Designing a minibinder against an HPt domain

The target was an HPt domain-containing protein from Paracoccaceae. Its site was a largely helical surface, where acidic side chains surrounded a patch of small and hydrophobic ones.

The target sequence: MNMMTMDLAQQRIEEKLRAMRPKFVAQVTDRLARLEDLREVYCALPEDDEVREELVYGAHKLAGVAGMFGAPELGDLARAAEIALAGKAPDALDRLDDLLGEMALIASE

The starting binder, 77 residues long: MSPAQRLLAKLLKDFKFRKKNGPSPFAIAAAIEIVAEAKELAESGEISRLEARAIKRRVKRLYSENGSDELRRKLDA

A model of the two together, with the target as the first chain:
Amino acid sequence: MNMMTMDLAQQRIEEKLRAMRPKFVAQVTDRLARLEDLREVYCALPEDDEVREELVYGAHKLAGVAGMFGAPELGDLARAAEIALAGKAPDALDRLDDLLGEMALIASE
Amino acid sequence: MSPAQRLLAKLLKDFKFRKKNGPSPFAIAAAIEIVAEAKELAESGEISRLEARAIKRRVKRLYSENGSDELRRKLDA
């Protein structure tokens, strides 16, 4: 593969990611609203395994969304939140808030 | 453009300038001011607390890779 062919392939990938951006932002926006609601319940009922497990699942799905749209920063935060929530780590709320913050920035686009 | 996106755009512009021209005390001071402005906007309700948290995290991450331990200490103080 010559240099011109590799440049065109990279350009096509970049164009596809750019075209997908509005769909990515819309998915993040919709998921953020649900996760914010779950966060409020989690803060009020931190021992409720059902709410915590819904947050784990939401973070897991968001890591998949991030991979699909080429968003490694969001994916890293989603995985960190998933792991911390699943393991009942003392920093789970901080990891969740890091994820929600990044989602909020994306949703503000 | 939302207020959060304006701050993020300013952060990215300032960081791009710093990468091109090297570290300086003015770049660190500008980054601290962006975090302070995000906090003020969140306190006034113009951006969410989540948005302000994310801006602070972005500043810390972008500048930590370039030996900005002073910035991290000032933001954590």

The binder's third helix lay across the site, with L50 and A54 over target G101, and R53 and R58 paired with target carboxylates. Near its N terminus, S2 and Q5 hydrogen-bonded to the end of the target helix. Each round mutated the template, meaning the best binder so far. Every structure here, and every gain, loss or tie, was a computational estimate rather than a measurement.

Round one changed E to L at position 51, R to F at 57 and R to H at 58. The predicted binding call was a large loss, with no reliable pose. Binder E51 had rested on target A104, R57 on L77 and D98, and R58 had formed a salt bridge with E102. Removing positive charge from opposite an acidic surface may have hurt.

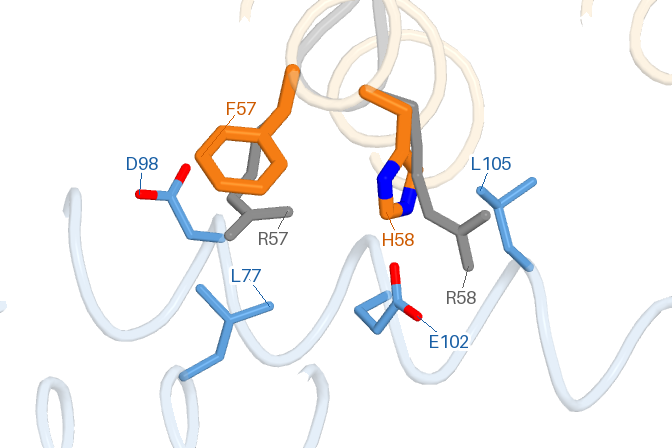
R to H at 58 and R to F at 57, laid onto the earlier pose near L77, D98 and E102, with old side chains gray, new ones orange and target residues blue. Only one of the repeated predictions is pictured each time, with dashes for its possible hydrogen bonds; the text follows the consensus of the predictions, so the two can differ.

Round two tried L to M at position 50, E to P at 51 and A to V at 54. Next to the template, this variant was predicted to bind far worse, and it could not be placed with confidence. Proline could have distorted the third helix, while valine may have crowded target G101 and L105, where alanine had fitted.

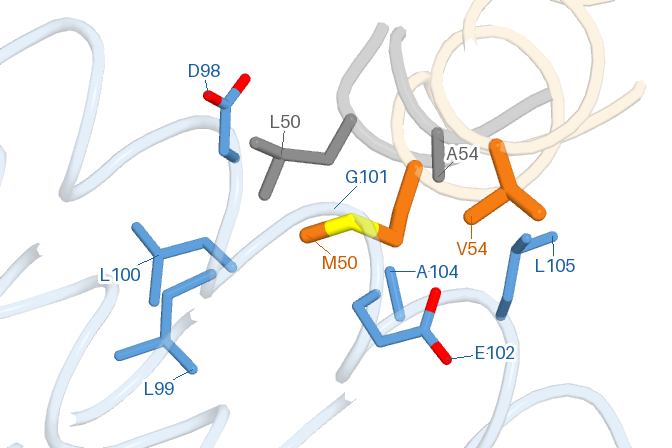
L to M at 50 and A to V at 54, laid onto the earlier pose near target L100, G101 and L105.

In round three, introducing S to Y at position 2, Q to Y at 5 and L to T at 50 sharply decreased predicted affinity. No dependable pose emerged. The tyrosines replaced the hydrogen-bonding partners of target S108, and threonine offered less hydrophobic surface to L100, so either region could have suffered.

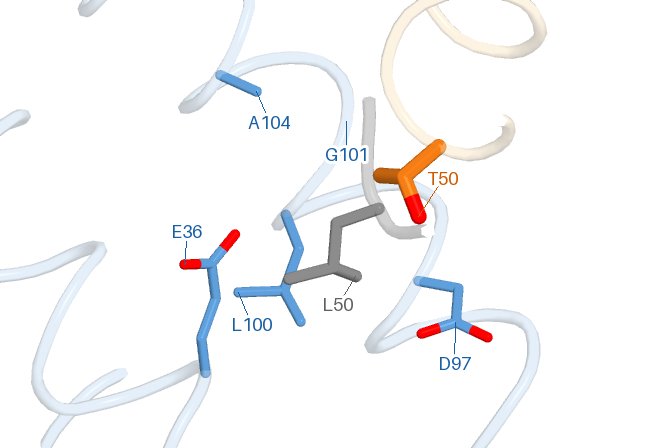
L to T at 50, beside target E36, L100 and G101.

After round four's A to G at position 4, Q to K at 5 and E to V at 51, computed affinity was much lower, and the pose was uncertain. Binder A4 had only grazed the target, but Q5 had hydrogen-bonded to target S108 and the backbone of L105. Lysine may have been a poor substitute for that amide.

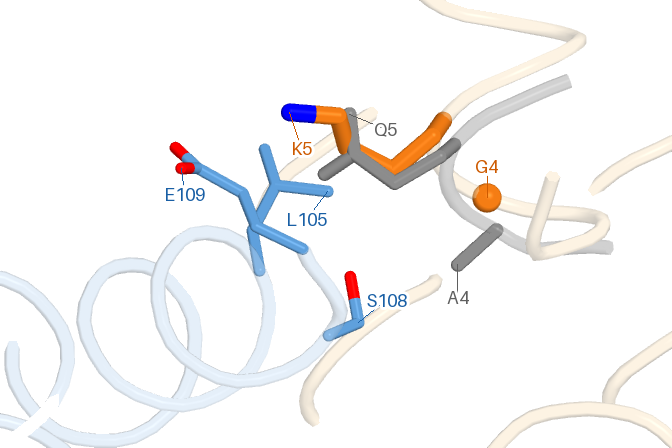
Q to K at 5 and A to G at 4, beside target L105, S108 and E109.

In round five, the predicted call for Q to N at position 5 and R to L at 53 was a large loss. Asparagine kept glutamine's hydrogen bonds but lost its packing on target S108 and E109. Leucine gave up arginine's salt bridges to target D94 and D98 and its hydrogen bond to the D94 backbone. That seemed the likelier cause, and a new bridge from binder R49 to target D97 apparently did not compensate.

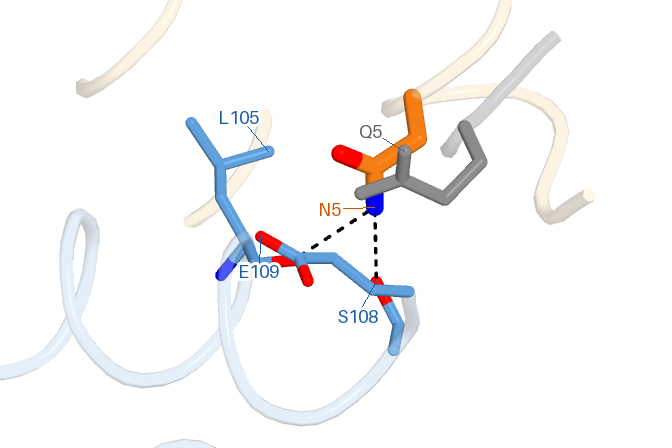
Q to N at 5, beside target L105, S108 and E109.

Round six changed R to N at position 57 and R to K at 61. This variant was predicted to bind better than the template, and replaced it. Position 57 traded packing on target L77 and D98 for a hydrogen bond to D98. Position 61 moved from packing on target E73 to a salt bridge with D76, while binder R58 picked up E73. Either new polar pairing might have helped.

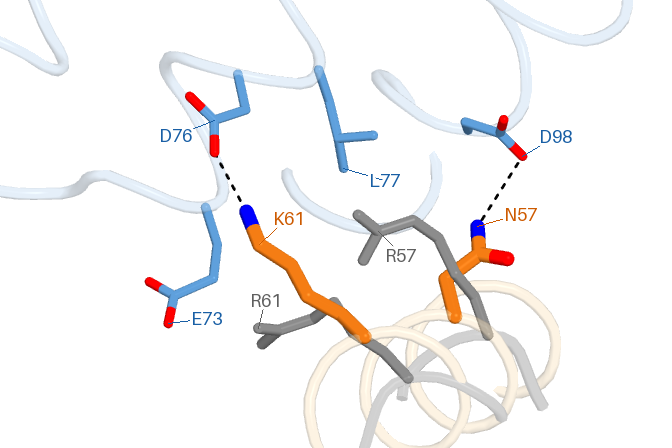
R to N at 57 and R to K at 61, among target E73, D76, L77 and D98.

Introducing L to V at position 8, R to W at 53 and R to Y at 58 in round seven greatly reduced predicted affinity. No trustworthy pose remained. Binder L8 had packed on target L105, and neither aromatic ring could reproduce the arginines' salt bridges to D94, D98 and E102.

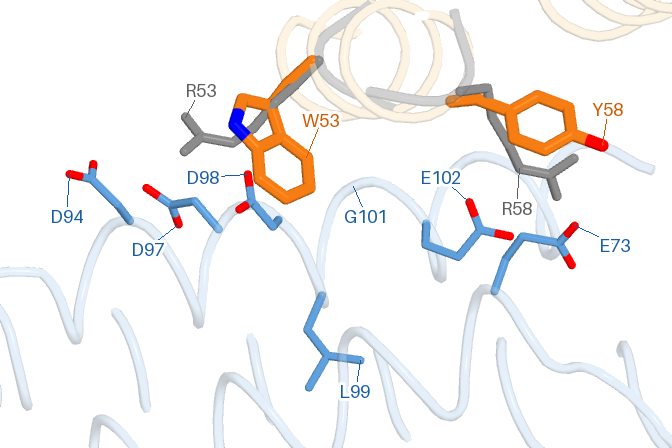
R to W at 53 and R to Y at 58, laid onto the earlier pose near target D94, D98 and E102.

After round eight's L to Q at position 50, R to K at 53 and R to H at 58, expected affinity was far lower, with no settled pose. Lysine kept the charge facing target D94 and D98, though without arginine's broad hydrogen-bonding group. Glutamine put a polar group by L100, and histidine probably lacked the charge for E102.

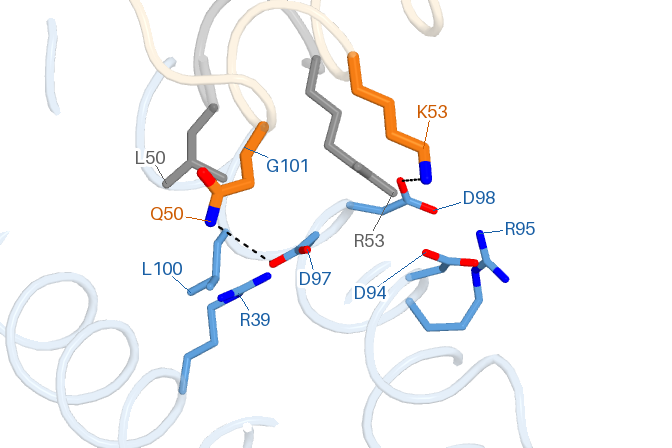
R to K at 53 and L to Q at 50, near target D94, D98 and L100.

Round nine brought R to M at position 53, N to F at 57 and R to Y at 58. The computed call was a heavy loss, and the binder's placement was unresolved. These side chains could not preserve the salt bridges or the hydrogen bond from 57 to target D98, which plausibly left the acidic stretch short of partners.

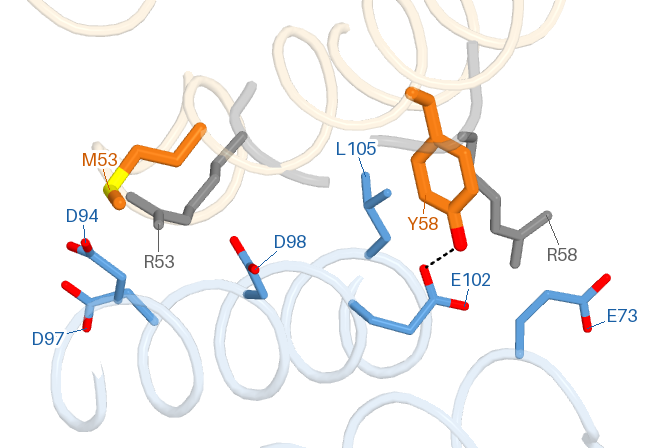
R to Y at 58 and R to M at 53, near target D94, D98 and E102.

Round ten tried Q to V at position 5, L to Y at 50 and I to R at 55. Against the template, it was predicted to bind much worse, without a credible pose. Valine lacked the amide that had held target S108, tyrosine added a polar tip near L100, and arginine put charge near L105. Their effects could not be separated.

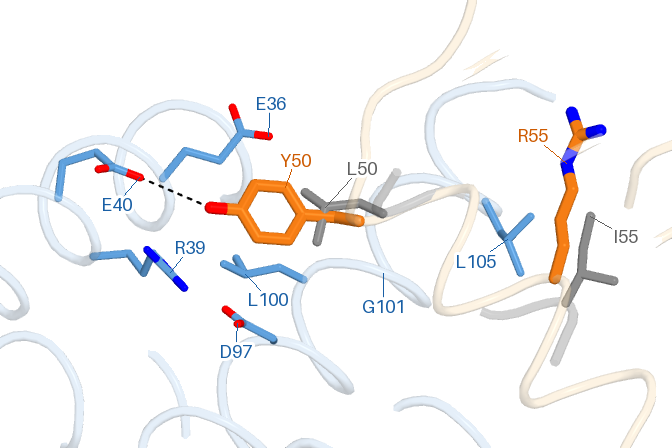
L to Y at 50 and I to R at 55, near target R39, L100 and L105.

In round eleven, introducing F to E at position 26 and A to G at 54 left predicted affinity about unchanged, so the template stayed. Position 26, in the second helix, made no lasting target contact. Glycine lost alanine's packing on target G101 and L105, but binder I55 settled onto L105 and K61 onto E73, perhaps balancing the loss.

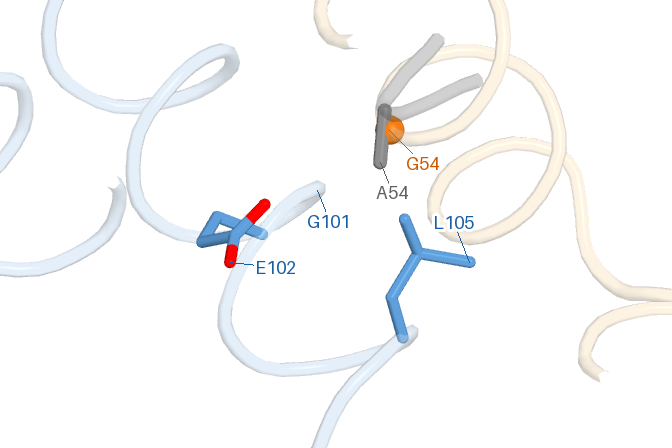
A to G at 54, opposite target G101, E102 and L105.

After round twelve's L to F at position 50, A to G at 54 and N to R at 57, predicted affinity was higher, and this became the template. Leucine had covered target L100 and G101, whereas phenylalanine spread across E36, R39, D97 and L100. The restored R57 lay on target L77 and D98, binder R49 bridged to E40, and binder I55 and R58 packed on L105, although K61 lost its bridge to D76. Since glycine had come with no gain in the previous round, the ring's wider reach was an attractive explanation, but it was not tested alone.

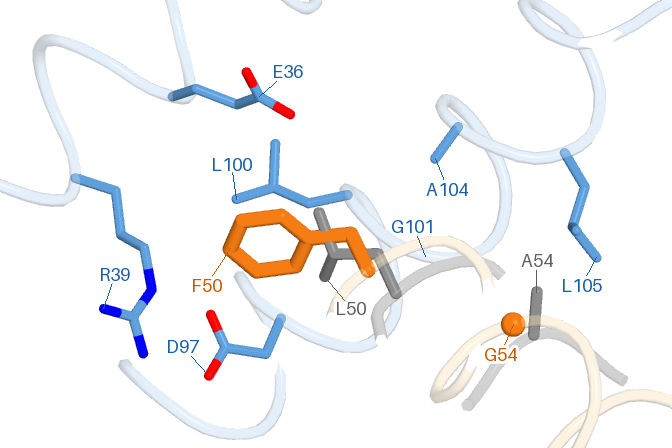
L to F at 50 and A to G at 54, against target E36, R39, D97, L100 and G101.

In round thirteen, the predicted call for S to T at position 48 and E to F at 51 was a loss. Loop position 48 still only brushed target A104. Phenylalanine kept glutamate's packing on target A104 and L105 and reached S108, but binder S2 and Q5 lost their hydrogen bonds to that part of the target.

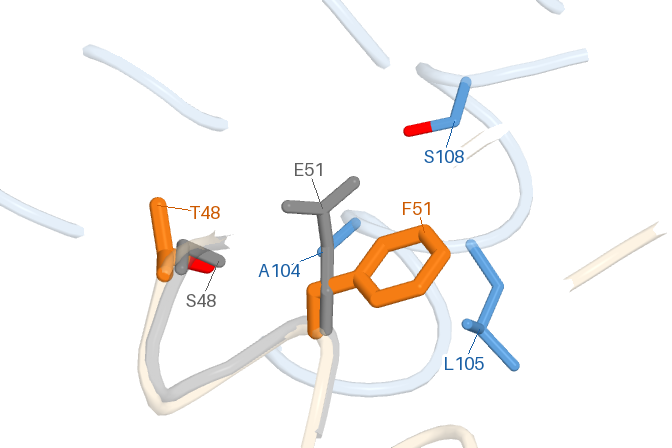
E to F at 51 and S to T at 48, beside target A104, L105 and S108.

Round fourteen combined P to T at position 23, E to F at 51 and S to D at 68. It was predicted to bind worse than the template. Loop positions 23 and 68 had no stable target contact before or after. The ring again reached target S108, and the same N-terminal hydrogen bonds disappeared.

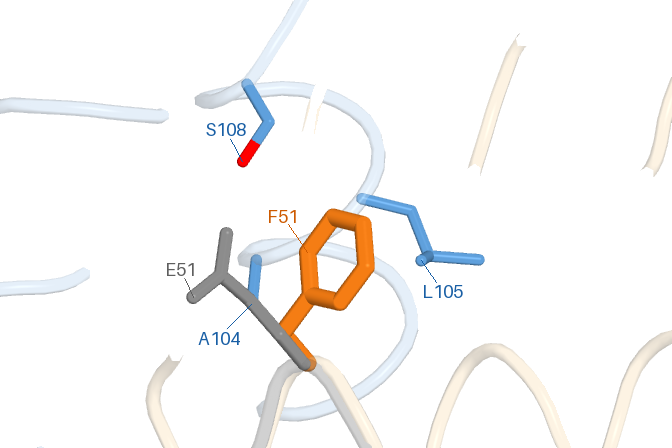
E to F at 51, with target A104, L105 and S108.

Introducing A to D at position 4, L to F at 8 and F to Y at 50 in round fifteen steeply decreased modelled affinity. Tyrosine gained a hydrogen bond to target R39 but stopped packing on D97. Positions 4 and 8 lost touch with target L105, binder S2 lost its hydrogen bond to S108, and Q5 left E109. A loosened first helix may have mattered as much as the new hydroxyl.

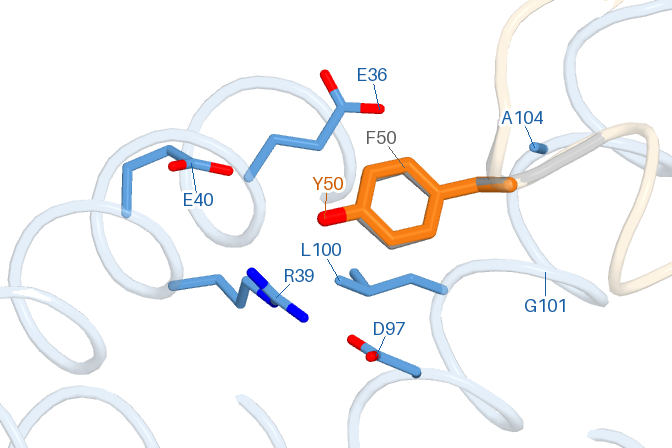
F to Y at 50, among target E36, R39, D97 and L100.

After round sixteen's F to E at position 26 and E to F at 51, predicted affinity was lower. Position 26 remained out of contact. Binder F51 and L8 both reached target S108, yet S2 and Q5 again lost their hydrogen bonds. The same pattern alongside different companion mutations suggested that the ring was displacing the N-terminal contacts.

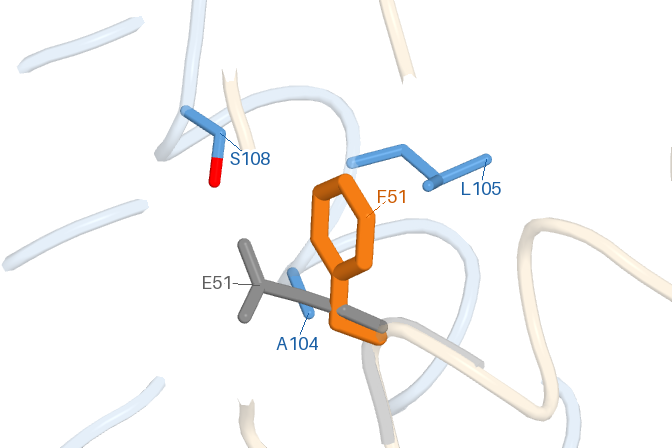
E to F at 51, near target A104, L105 and S108.

Round seventeen changed F to K at position 50, R to H at 53 and G to S at 54. The computed call was a large loss, with no convincing pose. Lysine replaced the ring with a positive charge near target R39, histidine was unlikely to sustain the bridges to D94 and D98, and serine added a hydroxyl near G101.

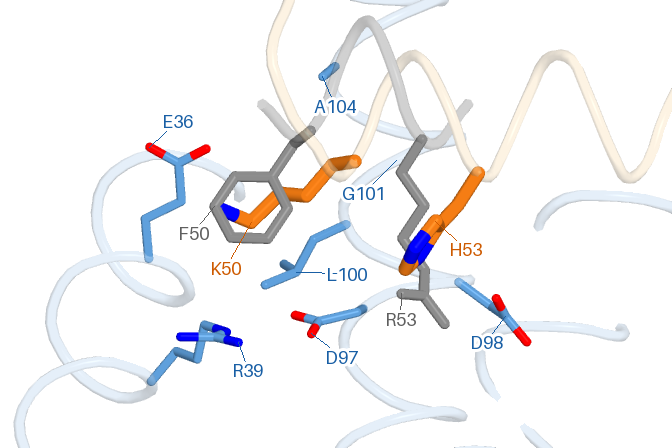
F to K at 50 and R to H at 53, near target R39, D97, D98 and L100.

The best design overall came from round twelve. It had a confidently modelled interface and was predicted to bind better than the start, carrying L to F at position 50, A to G at 54 and R to K at 61.

Its sequence: MSPAQRLLAKLLKDFKFRKKNGPSPFAIAAAIEIVAEAKELAESGEISRFEARGIKRRVKKLYSENGSDELRRKLDA

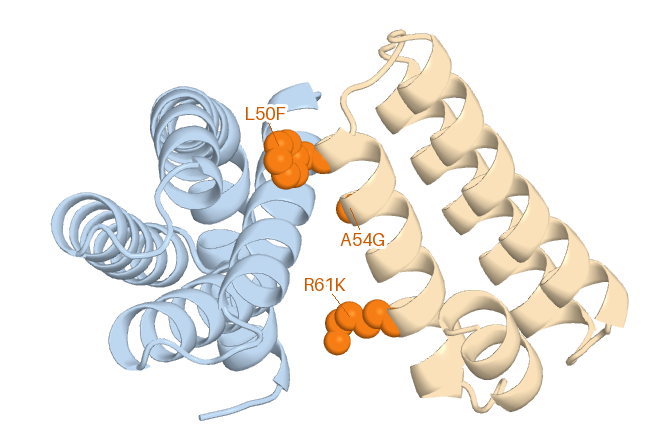
The final complex, with the target pale blue, the binder pale orange and side chains that differ from the start as orange spheres.

For this target, the predictions favored a helix combining hydrophobic packing with positive charge. They favored phenylalanine at binder position 50, across target E36, R39, D97 and L100, and a tiny residue at 54, opposite G101. They favored arginine at 53 for target D94 and D98 and at 58 for E102, supported by binder R49 at E40. Every variant replacing R53 or R58 fared far worse, though each carried other mutations too. Position 57 accepted arginine or asparagine beside target D98. At the end of the target helix, the favored arrangement kept binder L8 and I55 on L105, with S2 and Q5 hydrogen-bonded around S108.

The predictions argued against stripping charge from opposite the acidic stretch, and more tentatively against polar residues at 50 or added bulk at 54. They also disfavored phenylalanine at 51, whose extra packing repeatedly came with the loss of the N-terminal hydrogen bonds.